Student: The target is a bacterial VOC family protein: MFARVSHIGVVVKDMEDALNVYTDILGLDPPEHQMDIPELGFKNAMLYMGDLGIELMQTTSTDPKNEFVRFLDRHGEGVYHLCVIVDDIEAQIKSLRAKGAEVLEVPPSQTIGQKRAFVKRRSAKGVLIEMMQG

The starting minibinder is: MTREEKIKEEMEEFKKILEKDYEEFKKEYKKQTGIDEDDDNDDDDNDLNPQAVFLTSAIPGFQEKLRKVP

Here is the predicted structure of the unmutated complex.
Amino acid sequence: MFARVSHIGVVVKDMEDALNVYTDILGLDPPEHQMDIPELGFKNAMLYMGDLGIELMQTTSTDPKNEFVRFLDRHGEGVYHLCVIVDDIEAQIKSLRAKGAEVLEVPPSQTIGQKRAFVKRRSAKGVLIEMMQG
Amino acid sequence: MTREEKIKEEMEEFKKILEKDYEEFKKEYKKQTGIDEDDDNDDDDNDLNPQAVFLTSAIPGFQEKLRKVP
């Protein structure tokens, strides 16, 4: 298996504040684009530390069932997930499950043509790992 | 058309496609987990709902595409 890191996701409470931290204080280049999807209660910005993507994720939802609301309530701001690229995602899923890991498969779709899969936090010492077919 | 205008058109199209793909994935999520999103009483060991699954990579991939708009 050959994997490389694509990005990490970081859940934040306020996008402008987080952008100031990551650009002004931490010295990353500003993002070229921000995404605001009010229908989903979600804001996103991508920054880069070298080749590593830093995905800042903010929910504007107040729904207690919203995944990011739950994350903030339990953990505060912080790293939500790690995304890696794998050479053969089907073989990787099979291998992980044979070793007892819990994996959720995400079929290709129009917005993402590559198959993905998530290794659940329980299977990775609390780290949510997203795998994307390379 | 300006680069900014082209990017806005791409964003609107992306939003439409994303909503359709999310609805299709909710069916797959229920098939794999047996959990209906509306009835899901999320515990810590199953922190992942269908919406978050979609948002973690669909948007970064799309933003990378926008960087290449001439």
């Amino acid at each position: 298996m050959f994997a490389r890191v694509s990005h990490i996701g970081v859940v934040v409470k306020d996008m402008e504040d987080a952008l100031n931290v990551y650009t002004d204080i931490l010295g990353l280049d500003p993002p070229e684009h921000q995404m605001d999807i009010p229908e989903l209660g979600f804001k996103n910005a991508m920054l880069y530390m070298g080749d590593l993507g830093i995905e800042l994720m903010q929910t504007t939802s107040t729904d207690p069932k919203n995944e990011f609301v739950r994350f903030l309530d339990r953990h505060g701001e912080g790293v939500y997930h790690l995304c890696v690229i794998v050479d053969d995602i089907e073989a990787q899923i099979k291998s992980l499950r044979a070793k007892g890991a819990e994996v959720l498969e995400v079929p290709p779709s129009q917005t993402i043509g590559q198959k993905r899969a998530f290794v659940k936090r329980r299977s990775a010492k609390g780290v949510l790992i997203e795998m994307m077919q390379g | 058309m300006t680069r900014e205008e082209k990017i806005k058109e791409e964003m609107e199209e992306f939003k439409k496609i994303l909503e359709k793909d999310y609805e299709e994935f909710k069916k797959e999520y229920k098939k794999q987990t047996g959990i209906d999103e509306d009835d899901d009483n999320d515990d810590d060991d199953n922190d992942l709902n269908p919406q978050a699954v979609f948002l973690t990579s669909a948007i970064p991939g799309f933003q990378e595409k926008l960087r290449k708009v001439p």

Tutor: All structures and effects on binding here are computed predictions, not measured results.

Student: The first swap is Thr56→Arg, in the binder's second helix. The threonine touches target Tyr80 and His81, and its backbone hydrogen-bonds to His7. Is this predicted to strengthen or weaken binding?

Tutor: Neither, so the starting design remains the incumbent. Arginine adds a salt bridge to target Glu55 and packing against Met57, Phe68 and Phe118, but contacts lost along the binder's first helix may offset that.

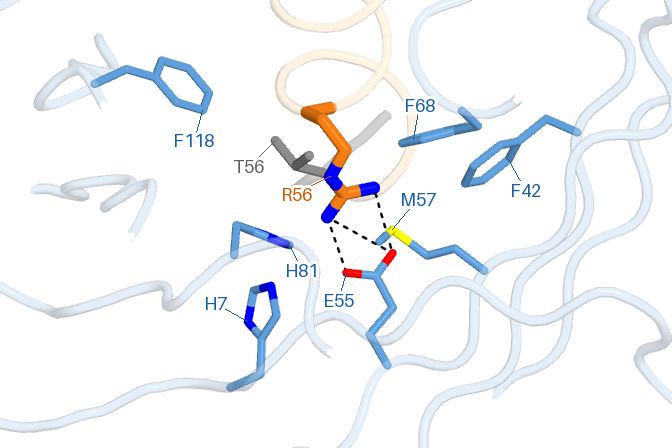
Thr56→Arg near target Glu55 and Phe118, with the old side chain gray, the new one orange and target residues blue. Here and below, any dashes link polar atoms that lie close in one sampled model; the discussion ignores those that don't recur across predictions.

Student: Binder Gln51 grazes target Leu40 and Asn66, while binder Val53 rests against target Val106 and Phe118. Does Gln51→Asn with Val53→Phe do anything to binding?

Tutor: Yes, it weakens predicted binding, and the binder can't be placed reliably. Phenylalanine may be too bulky there, though neither swap is isolated.

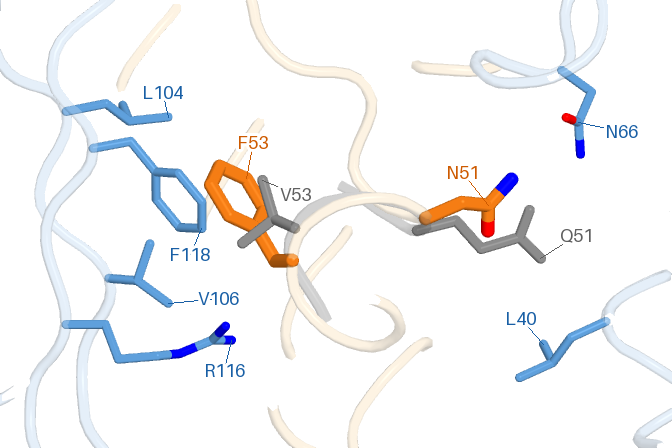
Gln51→Asn and Val53→Phe, with target Asn66, Val106 and Phe118.

Student: Binder Leu55 touches target Phe42, and binder Glu64 hydrogen-bonds to target Tyr48. My colleague thinks Leu55→Val with Glu64→Asp binds more poorly. Is that true?

Tutor: No, predicted binding is comparable. The binder shifts, valine meets target Phe42 and Phe68, and the shorter aspartate finds no stable partner. New contacts elsewhere may compensate.

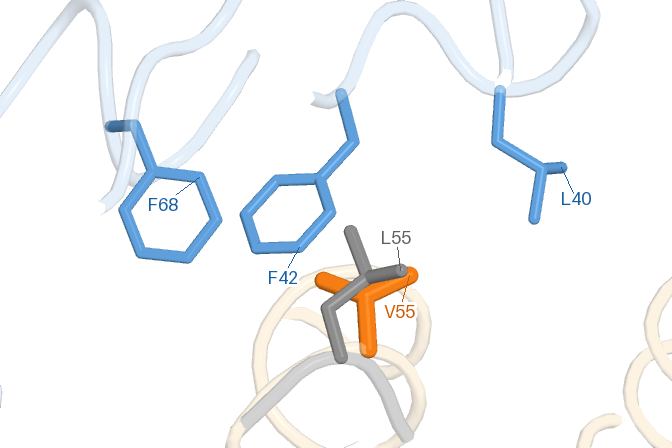
Leu55→Val beside target Leu40, Phe42 and Phe68.

Student: I'm thinking about Asp42→Glu in the binder's loop, where aspartate just brushes target Arg70. Worth it?

Tutor: Not for binding; no change is expected. The glutamate's backbone hydrogen-bonds to target Arg74, apparently adding little.

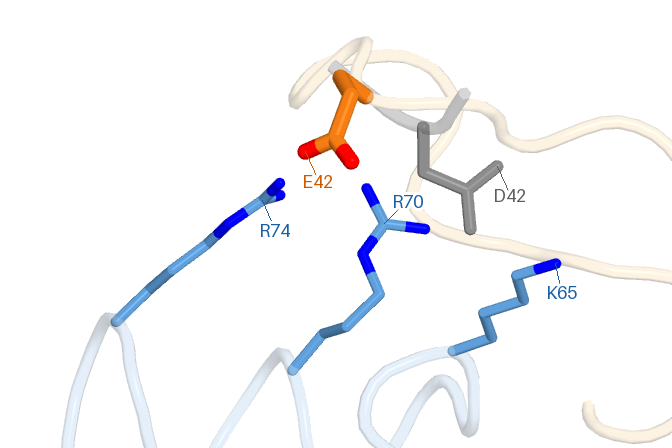
Asp42→Glu near target Lys65, Arg70 and Arg74.

Student: Would Asp42→Ser, removing that charge near target Arg70, strengthen or weaken binding?

Tutor: Neither; predicted binding holds. Serine also skims Arg70 while neighboring loop contacts rearrange, suggesting this side chain matters little.

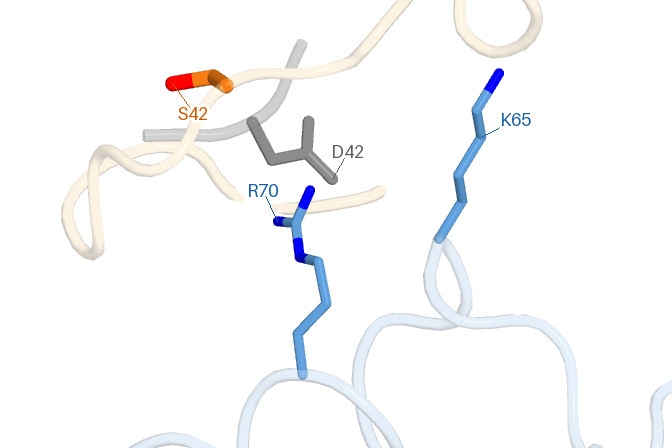
Asp42→Ser near target Lys65 and Arg70.

Student: In the binder's first helix, Arg3 forms a salt bridge with target Glu32, and Leu18 touches target Thr111. Does Arg3→Lys with Leu18→Arg do anything at all?

Tutor: Not really, it's predicted to be neutral. The binder shifts and loses that bridge, while the new arginine lies against target Ile37 and hydrogen-bonds to Thr111, perhaps an even trade.

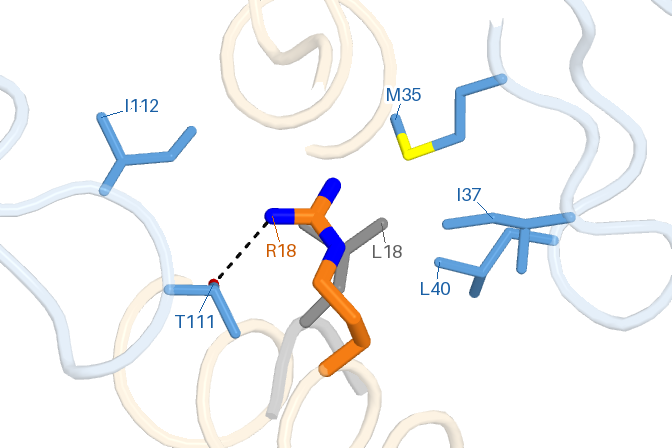
Leu18→Arg beside target Ile37 and Thr111.

Student: Binder loop residue Asn49 hardly reaches target Lys65, Asn66 and Glu67. Does Asn49→His bind more poorly, as my colleague suspects?

Tutor: No, modelled binding is similar. Histidine settles against target Glu67, but this and the reshuffled loop contacts seem to bring no net benefit.

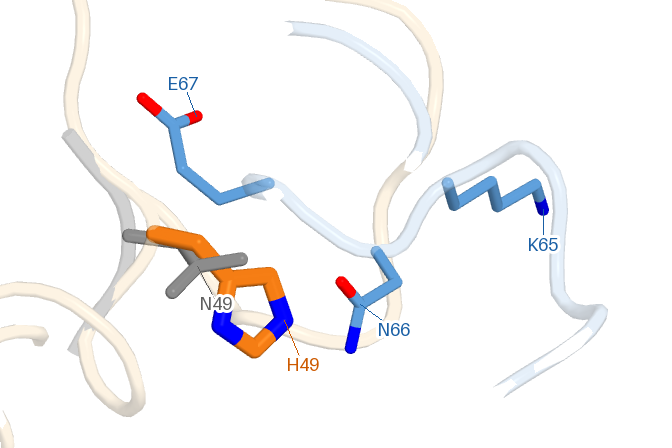
Asn49→His near target Lys65, Asn66 and Glu67.

Student: The backbone of binder Asp38 hydrogen-bonds to target Lys65, and binder Arg67 grazes target Glu32 and Tyr48. Is Asp38→Thr with Arg67→Gln worthwhile?

Tutor: No change in binding is expected. Threonine only brushes target Lys65, and glutamine target Arg4. Hydrogen bonds gained by the second helix may balance the first helix's lost contacts.

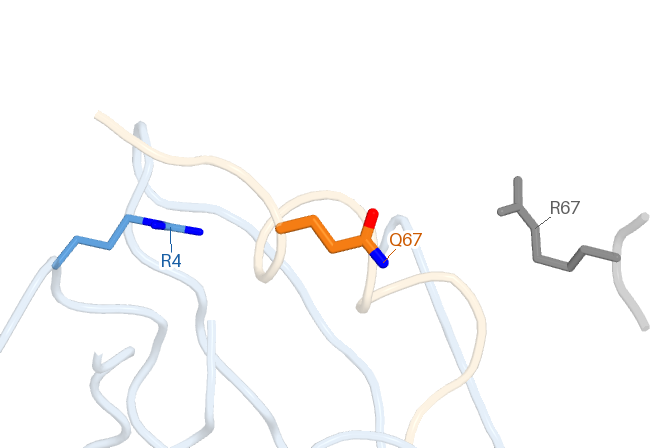
Arg67→Gln near target Arg4, with the old binder laid onto the new pose.

Student: Binder Glu19 sits near the like-charged target Glu39, and binder Glu28 touches target Pro107. Should Glu19→Lys with Glu28→Met strengthen or weaken binding?

Tutor: Neither, by prediction. Lysine forms a salt bridge with Glu39 and methionine keeps the Pro107 contact. However, binder Gln32 loses its packing against target Leu104 and Glu105, possibly cancelling any gain.

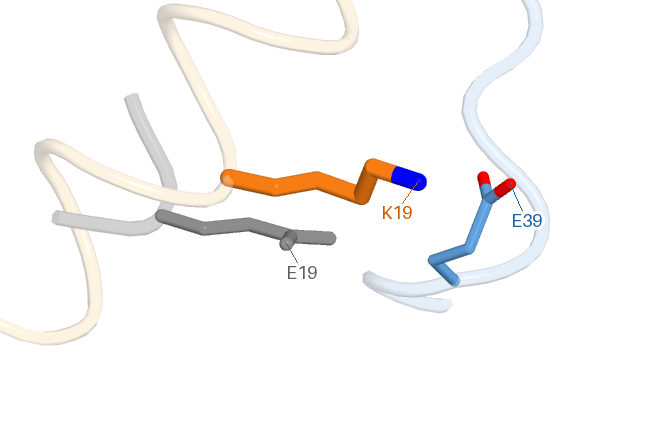
Glu19→Lys beside target Glu39.

Student: Binder Val53 touches target Val106 and Phe118, and binder Leu55 touches target Phe42. Does Val53→Thr with Leu55→Phe change anything?

Tutor: Not really, computed binding is level. Threonine, shaped much like valine, keeps its contacts. Phenylalanine spreads across target Leu40, Phe42 and Phe68, though nearby binder residues lose some packing.

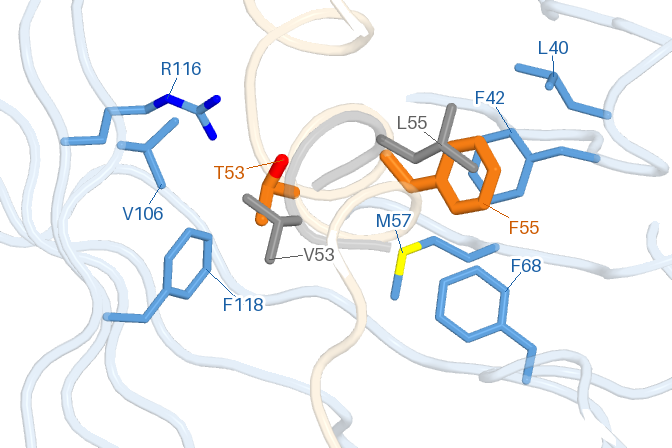
Val53→Thr and Leu55→Phe, with target Phe42, Phe68, Val106 and Phe118.

Student: Asp44→Thr removes the binder loop's salt bridge to target Arg74. My colleague expects poorer binding. Your opinion?

Tutor: Predicted binding is comparable. Threonine makes no lasting contact, so that bridge appears dispensable, as exposed ones often are.

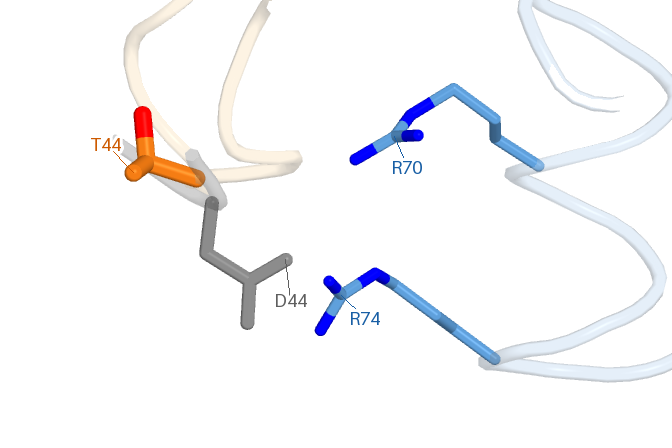
Asp44→Thr near target Arg70 and Arg74.

Student: What about Phe25→His in the first helix, where phenylalanine lies against target Val106 and Pro107? Worth it?

Tutor: Probably not; binding is predicted to fall. No dependable placement emerges, so I can only infer that polar histidine suits this nonpolar patch less well.

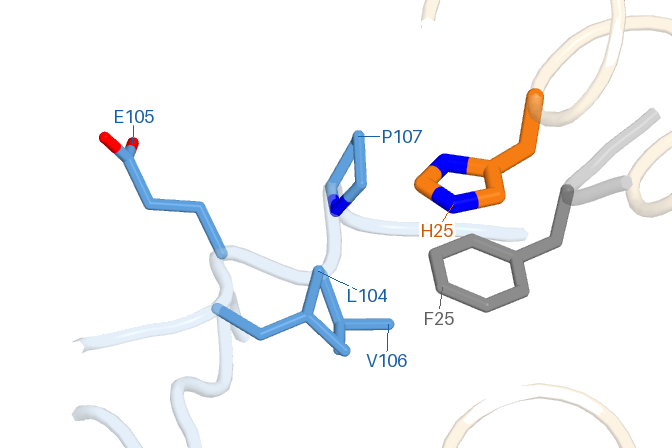
Phe25→His laid onto the earlier design's pose, near target Val106 and Pro107.

Student: Binder loop residue Leu48 nestles among target Leu104, Phe118 and Leu128. Is Leu48→Tyr predicted to strengthen or weaken binding?

Tutor: Neither, and the starting design is still the incumbent. Tyrosine keeps target Leu104 and trades the others for Lys120, whose long hydrocarbon stem may offer substitute packing.

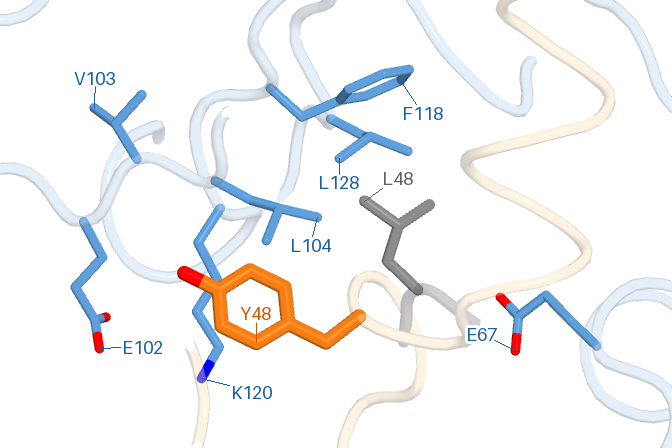
Leu48→Tyr among target Leu104, Phe118, Lys120 and Leu128.

Student: Binder Thr56 touches target Tyr80 and His81, while binder Ser57 touches target Arg116 and hydrogen-bonds to Glu130. Does Thr56→Leu with Ser57→Thr do anything?

Tutor: Yes, it greatly strengthens predicted binding, and this design becomes the incumbent. Leucine fits among target Met57, Tyr80, His81 and Phe118, while threonine meets Ile112, Arg116 and Phe118. Extra nonpolar surface probably suits this largely hydrophobic pocket, where the earlier arginine brought a charge along. Neither swap can take the credit alone.

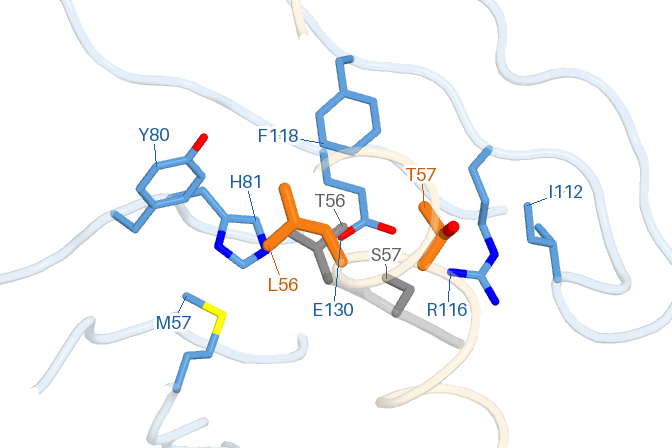
Thr56→Leu and Ser57→Thr among target Met57, Tyr80, His81, Ile112, Arg116 and Phe118.

Student: Binder Phe14 rests on target Met35 and Thr111, and binder Gly61 grazes target Arg116. Does Phe14→Ile with Gly61→Gln bind more poorly than the new incumbent, as my colleague thinks?

Tutor: Yes, the prediction agrees. Isoleucine scarcely reaches Met35, glutamine only skims the target around Ile112, and binder Ile17 loses its packing. Losing the ring or crowding the glycine site could each contribute.

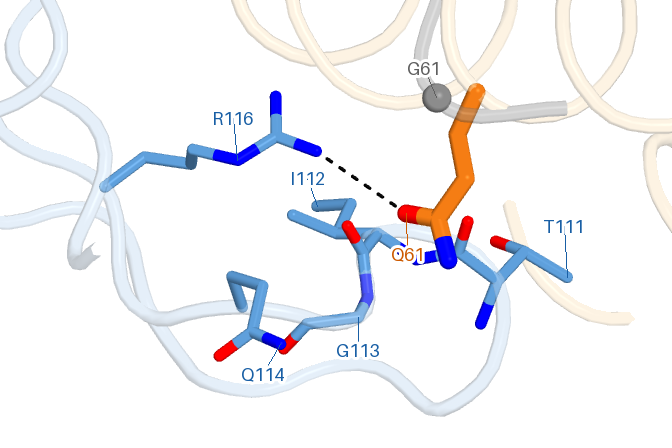
Gly61→Gln near target Thr111, Ile112 and Arg116.

Student: Binder Tyr29 touches target Leu104 and Pro107; binder Gln63 touches target Met35 and hydrogen-bonds to Asn44. Is Tyr29→Phe with Gln63→Glu worth making?

Tutor: Not for binding; no change is expected. Phenylalanine keeps both contacts, suggesting the hydroxyl is unnecessary, and glutamate hydrogen-bonds to target His33 instead.

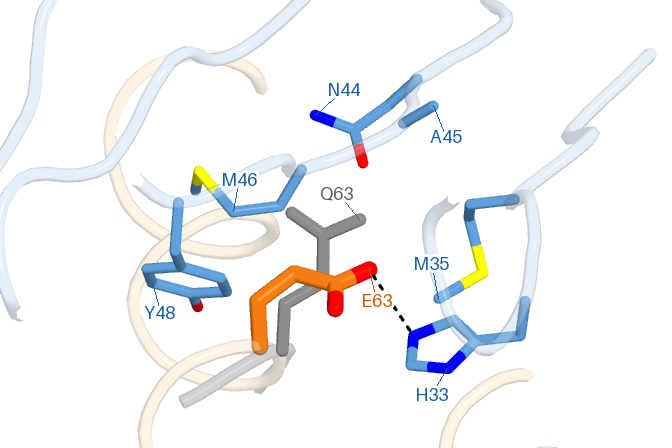
Gln63→Glu near target His33, Met35, Asn44 and Met46.

Student: In the incumbent's first helix, Met11 touches target His33. Is Met11→Ile predicted to strengthen or weaken binding?

Tutor: Predicted to strengthen it, so the swap is kept. Isoleucine contacts both target His33 and Met35. Its compact, branched shape may seat the helix better, as binder Leu18 now also reaches target Leu40.

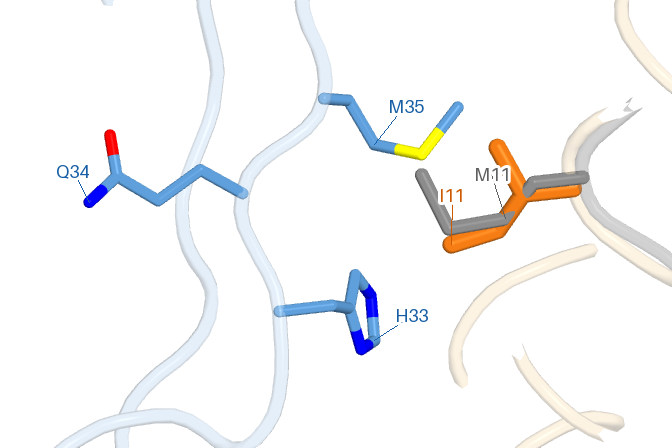
Met11→Ile beside target His33 and Met35.

Student: Does Ile11→Arg, replacing that isoleucine against target His33 and Met35, do anything to binding?

Tutor: Yes, it sharply weakens predicted binding. Arginine hydrogen-bonds to the backbone of target Gln34 but gives up both packing contacts, probably a poor exchange.

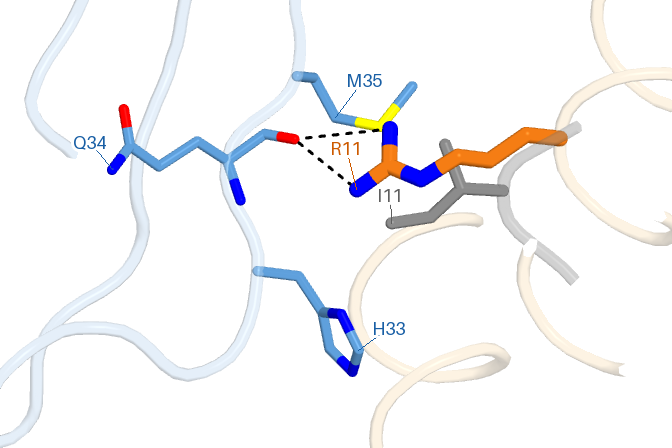
Ile11→Arg beside target His33, Gln34 and Met35.

Student: Which design is best overall?

Tutor: The one carrying Met11→Ile, Thr56→Leu and Ser57→Thr, predicted to bind far better than the start: MTREEKIKEEIEEFKKILEKDYEEFKKEYKKQTGIDEDDDNDDDDNDLNPQAVFLLTAIPGFQEKLRKVP

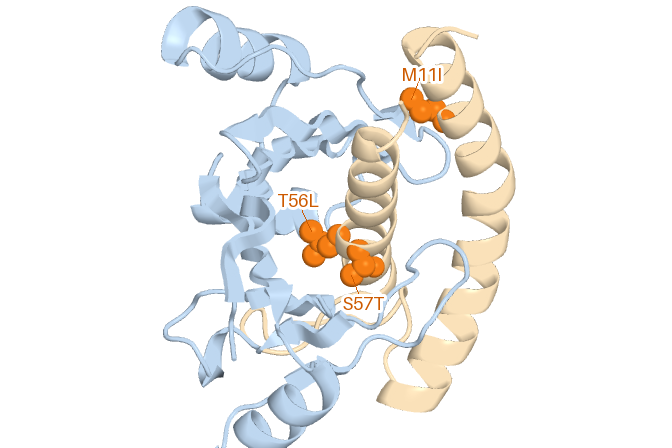
The final complex, with the target pale blue, the binder pale orange and the changed side chains as orange spheres.

Student: So what does this target want from a binder?

Tutor: The predictions favor snug nonpolar packing from both helices. On the second, they favor Leu56 and Thr57 together, against the target's pocket around Met57, Tyr80 and Phe118. On the first, they favor Ile11 against target His33 and Met35, and Phe25 against target Val106 and Pro107. Paired swaps suggest, less firmly, keeping binder Phe14, Gly61 and a small branched residue at position 53.

They argue against arginine at binder position 11 and histidine at 25. Adding surface salt bridges or adjusting the binder's acidic loop brings no predicted gain in these designs.